Mutating a minibinder against a YdhG-like protein

The starting design is a 69-residue, three-helix minibinder, modelled with its second and third helices against a YdhG-like domain-containing protein from Lacticaseibacillus.

Target sequence: MGSLAEWYQRIPTPDDLTRVESLFANMQAQFPQLKLEFKWNQPMFTDHGTFIMGFNPSKKHLAVAIEPQTMTRFIPQIDKAGYDHSQIIRFPWHKPLDEQLIHDLIAYTIDQKKDATTFWQR

Starting design: KEEEEEEEISKIFAEFYKKMKKKPKGAKDAEEFEEVIDELLDQFIEYLEKNDLEDEQEYILEFVHYFLA

Backbone model:
């Protein structure tokens, strides 16, 4: 089991690290109810003990994990932005990080899970 | 190609699932289900590390979806 500090070391460049740190700070500022937790070897946003969004870097992209229902709702916007997706959304490091899309994914998931009592959406 | 990568990841999920001693389908309430998922993800992380599959870490959370489907 790693640590958040070790996770940050997996990010390819200092500029990429700065973008990720700014993203985390900006989302927490916009959604004060979010917690940034470190679980299953990665950082993730949670809200009242439920999963909102998880993060993993690779050499070429930032992989963002979201609930299947959120993915289904946002496929048109993800496709319009030109991001690859399968079970995750891939945000290439060589393109701007679309923080408005990430904000909208978080907002939708928070709303969908506002009455949830379990970590994973069923 | 995206379809080939998705098929390969699905095979990794299926192979790992066969080796598991405890399955989420046996859980009867939400608390037990989440305990089994937590153990499953810990075991999957260990499996990836032992098999030099570090590039597959981005799929750790998507493994949950594989069982929820």
């Amino acid at each position: 089991m790693g640590s958040l500090a070790e996770w940050y070391q997996r990010i390819p460049t200092p500029d990429d690290l700065t973008r990720v740190e700014s993203l985390f700070a900006n989302m927490q500022a916009q959604f004060p109810q979010l917690k940034l937790e470190f679980k299953w070897n990665q950082p993730m946003f949670t809200d009242h003990g439920t999963f909102i969004m998880g993060f993993n870097p690779s050499k070429k992209h930032l992989a963002v994990a979201i609930e299947p229902q959120t993915m289904t709702r946002f496929i048109p916007q993800i496709d319009k932005a030109g991001y690859d997706h399968s079970q995750i959304i891939r945000f290439p490091w060589h393109k701007p990080l679309d923080e408005q899309l990430i904000h909208d994914l978080i907002a939708y998931t928070i709303d969908q899970k506002k009455d949830a009592t379990t970590f994973w959406q069923r | 190609k995206e379809e080939e990568e998705e098929e390969e990841i699905s095979k990794i999920f299926a192979e790992f699932y066969k080796k598991m001693k405890k399955k989420p389908k046996g859980a009867k309430d939400a608390e037990e289900f989440e305990e089994v998922i937590d153990e499953l993800l810990d075991q999957f992380i260990e499996y990836l590390e032992k098999n030099d599959l570090e590039d597959e870490q981005e799929y750790i959370l998507e493994f949950v979806h594989y069982f929820l489907a």

The binder's second helix lies along target Trp40 and the stretch from Thr118 to Arg122. From the third helix, Leu61 sits among target Trp40, Gln42, Met44, Phe51, Ala65 and Trp120, while Glu58 forms a salt bridge with target Arg90. All structures and binding effects here are predictions from scoring modelled interfaces, not measurements. Each mutation is made in the binder, and each design is built on and compared with the best design so far.

What happens on changing glutamate 62 to aspartate?

Prediction: The modelled interface is essentially unchanged. Both acids rest against target Gln87, so the shorter side chain seems to do the same job. The starting design is kept.

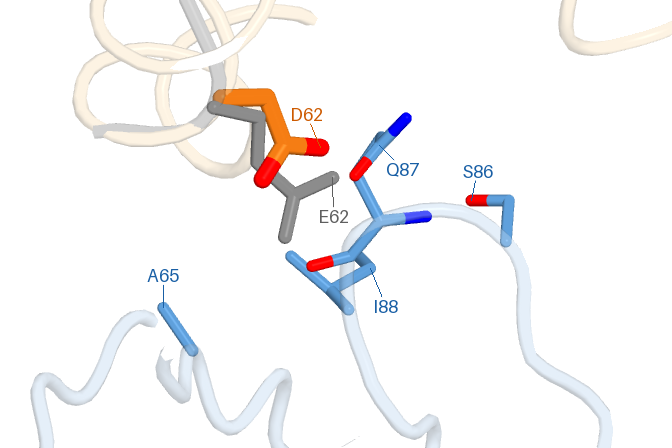
Glutamate 62 to aspartate near target Ser86, Gln87 and Ile88, with the old side chain gray, the new one orange and target residues blue. These views use one predicted model apiece and draw its polar contacts as dashes; the description keeps to bonds found in a majority of the models.

What about glutamine 57 to alanine?

Prediction: This design comes out behind. In the third helix, Gln57 hydrogen-bonds to target Arg10 and Asn41, and through its backbone to Asn56. Alanine has no polar side chain to offer, which may matter, but the model cannot place this variant reliably, so its contacts are unknown.

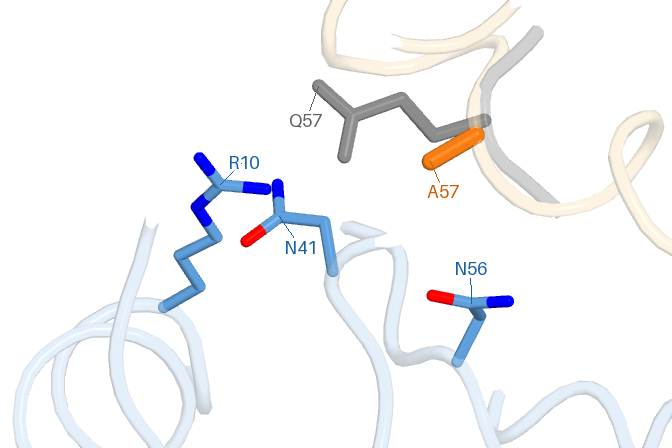
Glutamine 57 to alanine, with target Arg10, Asn41 and Asn56.

How does isoleucine 45 to alanine fare?

Prediction: The modelled interface improves. Both side chains touch target Trp40 from the second helix. New hydrogen bonds join binder Asp42, Glu49 and Glu54 to target Trp40, Met1 and Arg10 respectively, though some packing elsewhere is lost. The smaller residue may let the helix settle differently. Ala45 is carried forward.

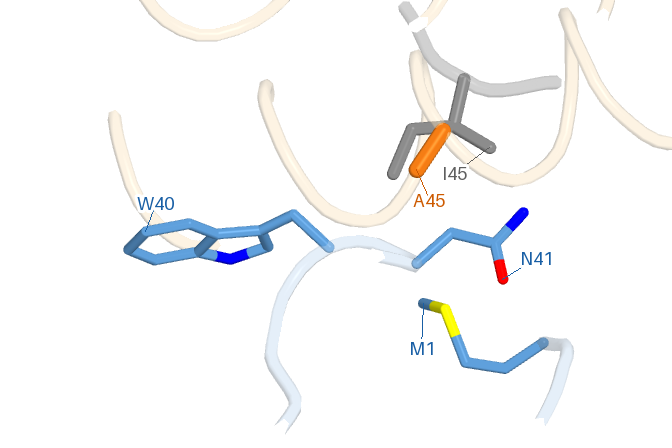
Isoleucine 45 to alanine, with target Met1, Trp40 and Asn41.

What is the effect of glutamate 2 to methionine?

Prediction: The design is inferior by the score. Glu2, in the first helix, lies near the like charge of target Asp84 but also pairs with Arg90. Methionine instead lies against target Asp84, His85 and Ser86, and binder Glu5 takes over the salt bridge. Removing the repulsion may not offset losses elsewhere, including binder Asp38's hydrogen bond to target Trp40.

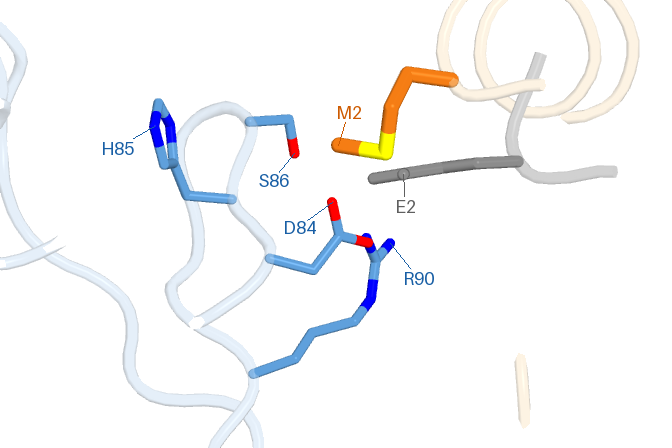
Glutamate 2 to methionine near target Asp84, His85, Ser86 and Arg90, with the old binder laid onto the new pose.

What if glutamate 34 to leucine, leucine 41 to isoleucine, glutamate 49 to methionine and histidine 65 to tryptophan come together?

Prediction: The modelled interface deteriorates. Ile41 and Trp65 both reach target Trp120, but Leu34 gives up hydrogen bonds to the target backbone at Phe119 and Trp120, Met49 loses those at Met1 and Gly2, and Trp65 drops the one to Glu67. Trading polar contacts for hydrophobic ones may be the cost, though no single mutation can be blamed.

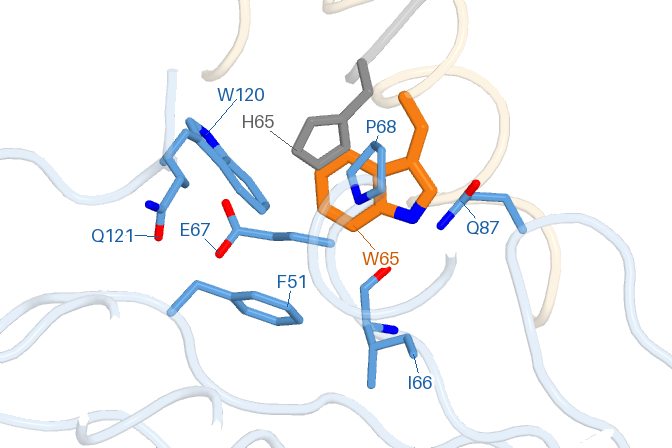
Histidine 65 to tryptophan, with target Glu67, Pro68, Gln87 and Trp120.

How do glutamate 6 to glutamine, leucine 41 to methionine, glutamate 49 to serine and glutamate 62 to tyrosine work as a set?

Prediction: They come out behind. Position 6 has little target contact either way, while Met41 and Tyr62 keep their predecessors' partners, target Trp40 and Gln87. Ser49 only grazes target Asn41 and loses the hydrogen bonds to the target's first residues, a plausible but unproven cause.

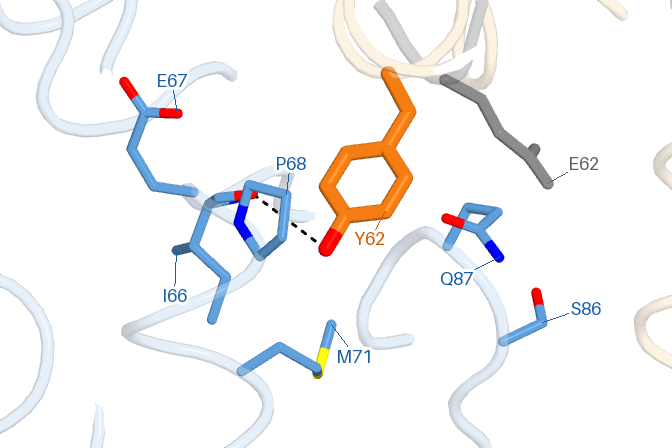
Glutamate 62 to tyrosine, with target Glu67, Ser86 and Gln87.

What does aspartate 38 to phenylalanine do?

Prediction: The result is inferior by the score. The ring lies against target Trp40, Phe119 and Trp120 but cannot make aspartate's hydrogen bond to Trp40. Binder Glu54 also loses its hold on target Arg10, suggesting that the added bulk shifts the binder.

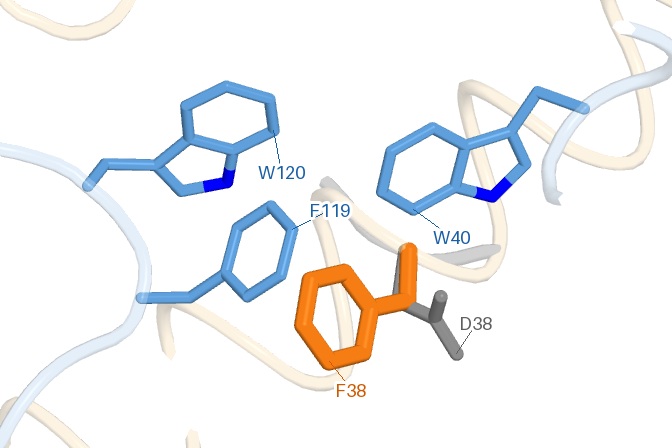
Aspartate 38 to phenylalanine, with target Trp40, Phe119 and Trp120.

And glutamate 34 to arginine?

Prediction: The modelled interface deteriorates sharply. Glu34, in the second helix, accepts hydrogen bonds from the target backbone at Phe119 and Trp120. Arginine still touches Phe119, but its side chain cannot accept such bonds and brings positive charge near target Lys39. Both changes probably hurt.

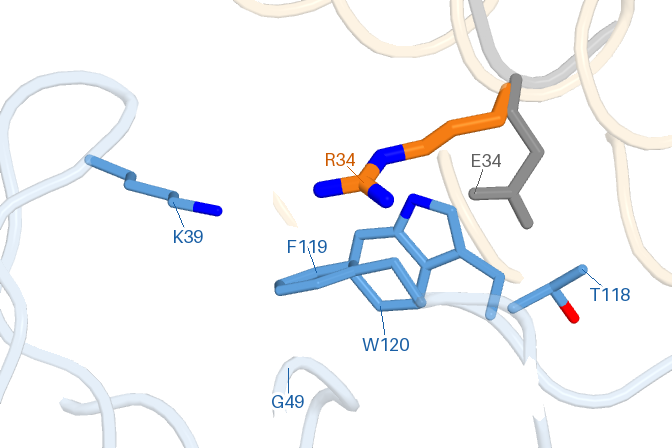
Glutamate 34 to arginine, with target Lys39, Thr118, Phe119 and Trp120.

What follows from leucine 41 to isoleucine, glutamate 49 to isoleucine, glutamine 57 to leucine and glutamate 62 to alanine?

Prediction: The combination falls far behind. Positions 41 and 62 keep their partners, and Leu57 adds a backbone hydrogen bond to target Gln42. However, Ile49 leaves target Met1 and Gly2 for Asn41, and binder Asp42 stops hydrogen-bonding to target Trp40. Polar contacts may again be missed, but the mutations cannot be judged separately.

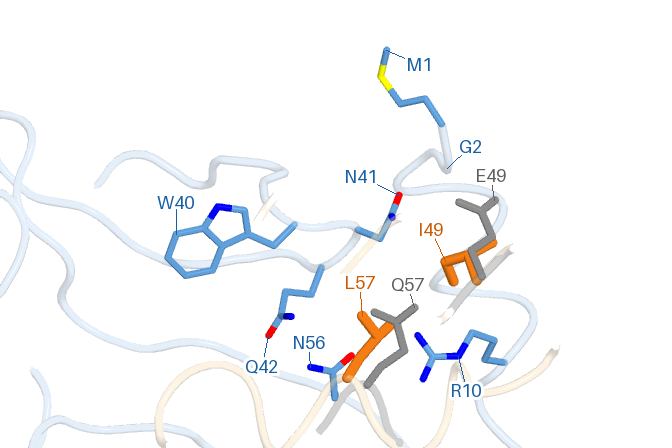
Glutamine 57 to leucine and glutamate 49 to isoleucine, with target Met1, Gly2, Asn41, Gln42 and Asn56.

What follows from alanine 30 to proline, glutamine 57 to asparagine, histidine 65 to phenylalanine and tyrosine 66 to lysine?

Prediction: The combination comes out ahead. His65 contacts target Glu67 and Pro68, whereas Phe65 gives up a hydrogen bond and also reaches Phe51, Ala65, Ile66, Gln87 and Trp120, a largely nonpolar surface suited to its ring. Asn57 gains a hydrogen bond to the backbone of target Asn41, while Pro30 and Lys66 only brush the target. Phe65 and Asn57 look the likeliest contributors, but neither is tested alone. All four are carried forward.

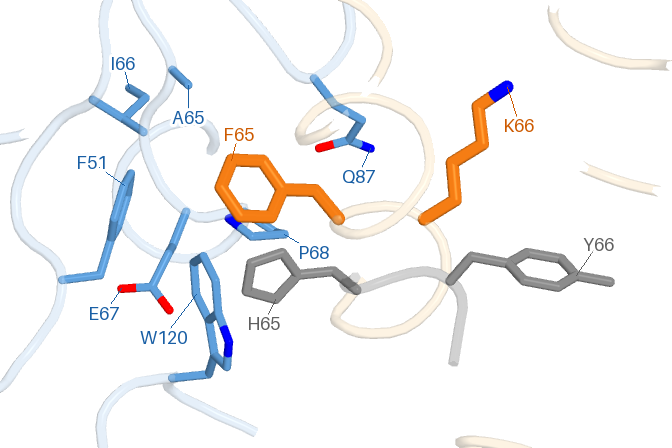
Histidine 65 to phenylalanine and tyrosine 66 to lysine, with target Phe51, Ala65, Pro68, Gln87 and Trp120.

How does leucine 61 to methionine compare?

Prediction: It is inferior by the score. Both residues fit among target Gln42, Phe51, Ala65 and Trp120, so the direct contacts do not explain the drop. Branched leucine may fill this pocket better than flexible methionine.

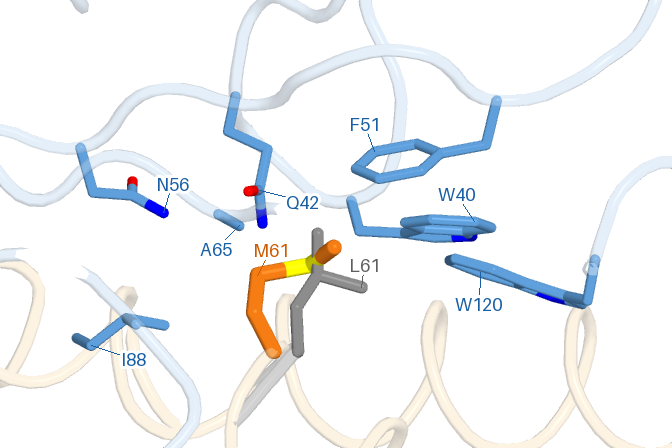
Leucine 61 to methionine, with target Gln42, Phe51, Ala65 and Trp120.

What happens with aspartate 29 to tyrosine?

Prediction: The modelled interface deteriorates. Asp29, in a binder loop, just reaches target Arg122, while tyrosine finds no lasting partner. A weak charge attraction may be lost, and a few distant contacts disappear too, but the cause is unclear.

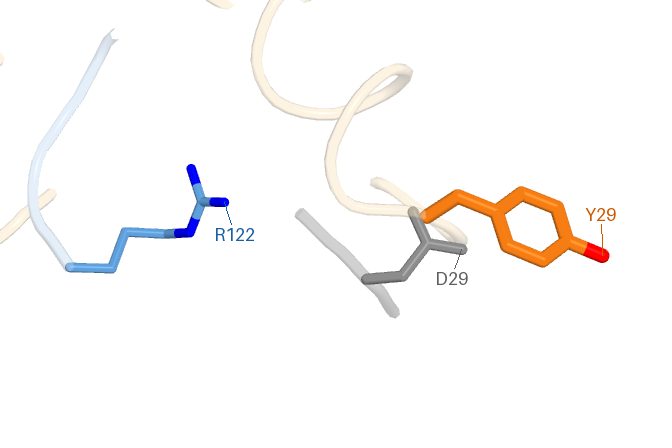
Aspartate 29 to tyrosine, with target Arg122.

What about tyrosine 59 to phenylalanine?

Prediction: The design comes out behind. Either ring, on the third helix, only skims target Arg90, and the contacts offer no clear reason why removing the hydroxyl matters.

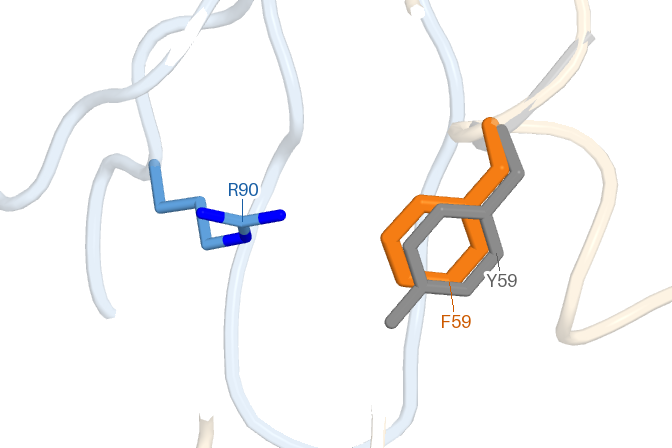
Tyrosine 59 to phenylalanine, with target Arg90.

How does leucine 61 to lysine fare?

Prediction: It is far inferior by the score. Lysine hydrogen-bonds to the backbone of target Ile66 and still touches Trp120, but abandons Gln42, Phe51 and Ala65. A charged group probably suits this largely hydrophobic pocket poorly.

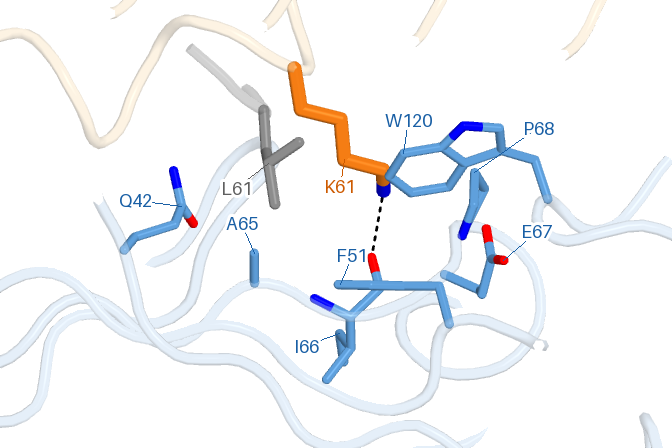
Leucine 61 to lysine, with target Gln42, Phe51, Ala65, Ile66 and Trp120.

What if alanine 27 to glutamate, leucine 61 to glutamine, glutamate 62 to aspartate and lysine 66 to aspartate are combined?

Prediction: The modelled interface deteriorates. Glu27 and Asp66 make no sustained target contact. Gln61 hydrogen-bonds to target Gln42 but loses Phe51. Asp62 bonds to the backbone of target Gln87, giving up the links that Glu62 now makes with Ser86, Ile88 and Arg90. Either loss could contribute.

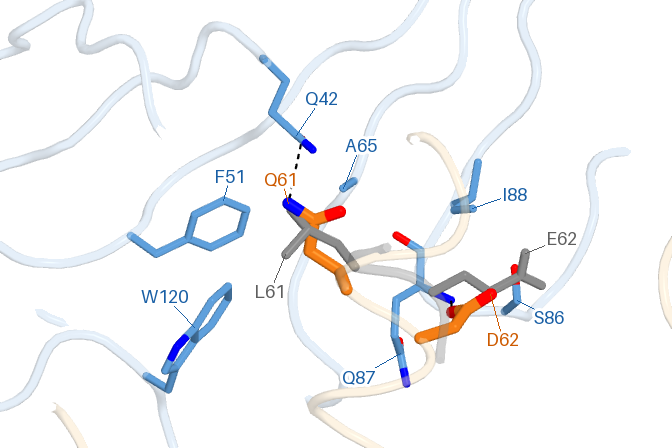
Leucine 61 to glutamine and glutamate 62 to aspartate, with target Gln42, Phe51, Ser86, Gln87 and Ile88.

What is the effect of leucine 68 to tryptophan?

Prediction: The modelled interface improves greatly. Near the end of the third helix, Leu68 touches target Pro68 and Trp120, and tryptophan extends this to Glu67 and Arg122. Binder Phe33 and Asp38 also gain contacts with target Trp120. The broad ring probably covers surface that leucine leaves open. Trp68 is carried forward.

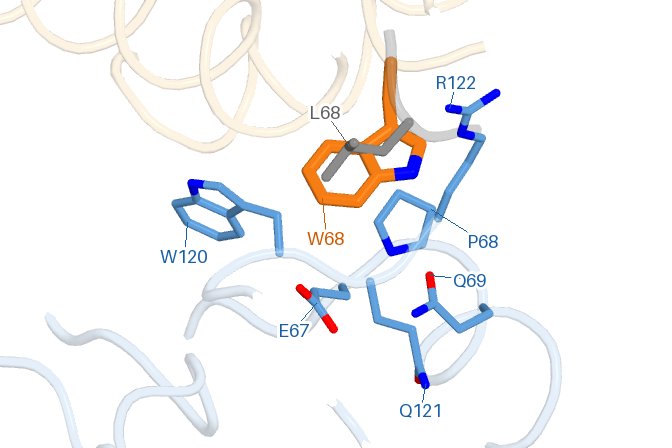
Leucine 68 to tryptophan, with target Glu67, Pro68, Trp120 and Arg122.

How do aspartate 42 to phenylalanine, aspartate 55 to tyrosine, leucine 61 to glutamine and lysine 66 to tryptophan do together?

Prediction: They fall far behind, and the model finds no trustworthy placement for the binder. Beforehand, Asp42 hydrogen-bonds to target Trp40, Asp55 grazes Arg10 and Pro57, Leu61 fills its pocket and Lys66 touches Gln87. Adding bulky rings while making the pocket residue polar may disrupt the fit, but the cause cannot be traced.

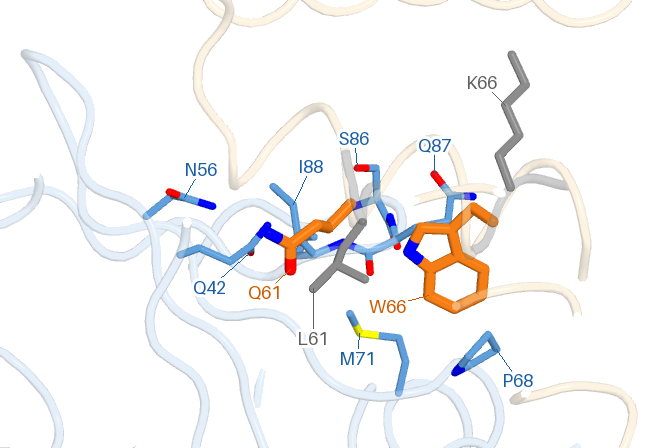
Leucine 61 to glutamine and lysine 66 to tryptophan near target Gln42, Pro68 and Gln87, with the variant laid onto the earlier design's pose.

What about proline 30 to glutamine, glutamate 34 to histidine, aspartate 38 to methionine and glutamate 62 to valine?

Prediction: This design is far inferior by the score. Position 30 stays peripheral. His34 trades the hydrogen bond with target Phe119 for one with Thr118, Met38 touches Trp40 and Phe119 but loses the bond to Trp120, and Val62 loses Ser86 and the Arg90 salt bridge. Removing these acids plausibly explains the drop, though their shares are unknown.

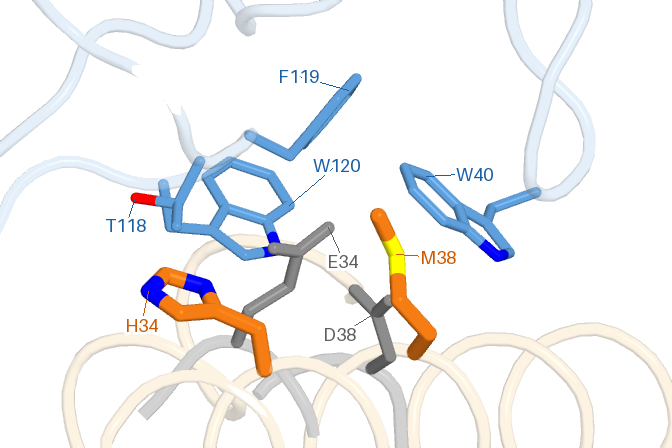
Glutamate 34 to histidine and aspartate 38 to methionine, with target Trp40, Thr118, Phe119 and Trp120.

What does glutamate 54 to tyrosine do?

Prediction: The modelled interface deteriorates markedly. Both loop residues lie against target Arg10 and hydrogen-bond to it through their backbone, so those contacts do not explain it. Losing negative charge beside the arginine may matter, as may the contacts that binder Asp38 and Leu41 lose with target Trp120.

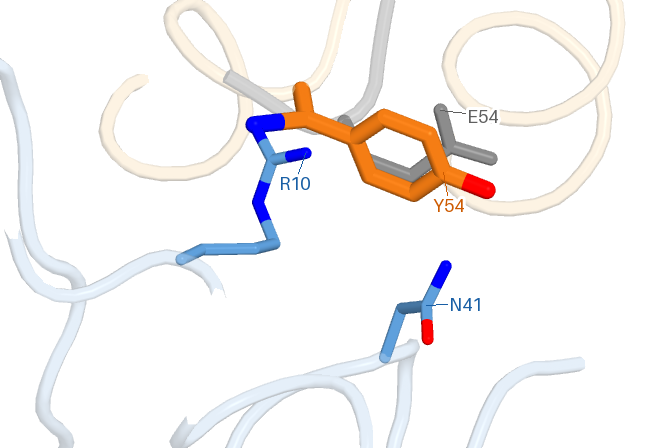
Glutamate 54 to tyrosine, with target Arg10 and Asn41.

The best design overall carries Pro30, Ala45, Asn57, Phe65, Lys66 and Trp68. It comes out far ahead of the start in the prediction, and its interface is modelled with confidence.

Final design: KEEEEEEEISKIFAEFYKKMKKKPKGAKDPEEFEEVIDELLDQFAEYLEKNDLEDENEYILEFVFKFWA

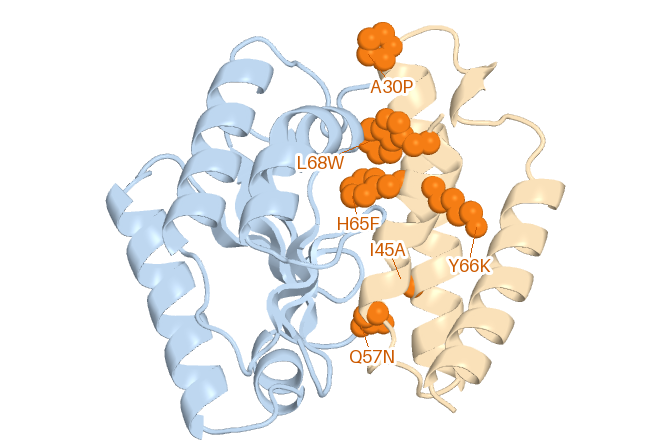
The final complex, with the target pale blue, the binder pale orange and side chains that differ from the start as orange spheres.

What does this target want from a binder?

The predictions favor a hydrophobic center around target Phe51, Ala65, Pro68 and Trp120. Binder position 61 does best with leucine and position 68 with tryptophan, while phenylalanine fits broadly at 65, although it arrives in a group. Binder Phe33, Ile37 and Leu41 also cover target Trp120, and beside target Trp40, small alanine is preferred to isoleucine at binder position 45.

Around that center, the predictions favor polar and mostly acidic residues: binder Glu34 at the backbone of target Phe119, Asp38 and Asp42 by the target tryptophans, Glu49 at Met1, Glu54 beside Arg10, and an amide at 57 near Asn41. Binder Glu58 and Glu62 pair with target Arg90, though Glu58 is never varied. The changes to avoid are positive charge at 34 or 61 and replacing these outer acids with hydrophobic or aromatic side chains, even where that adds packing.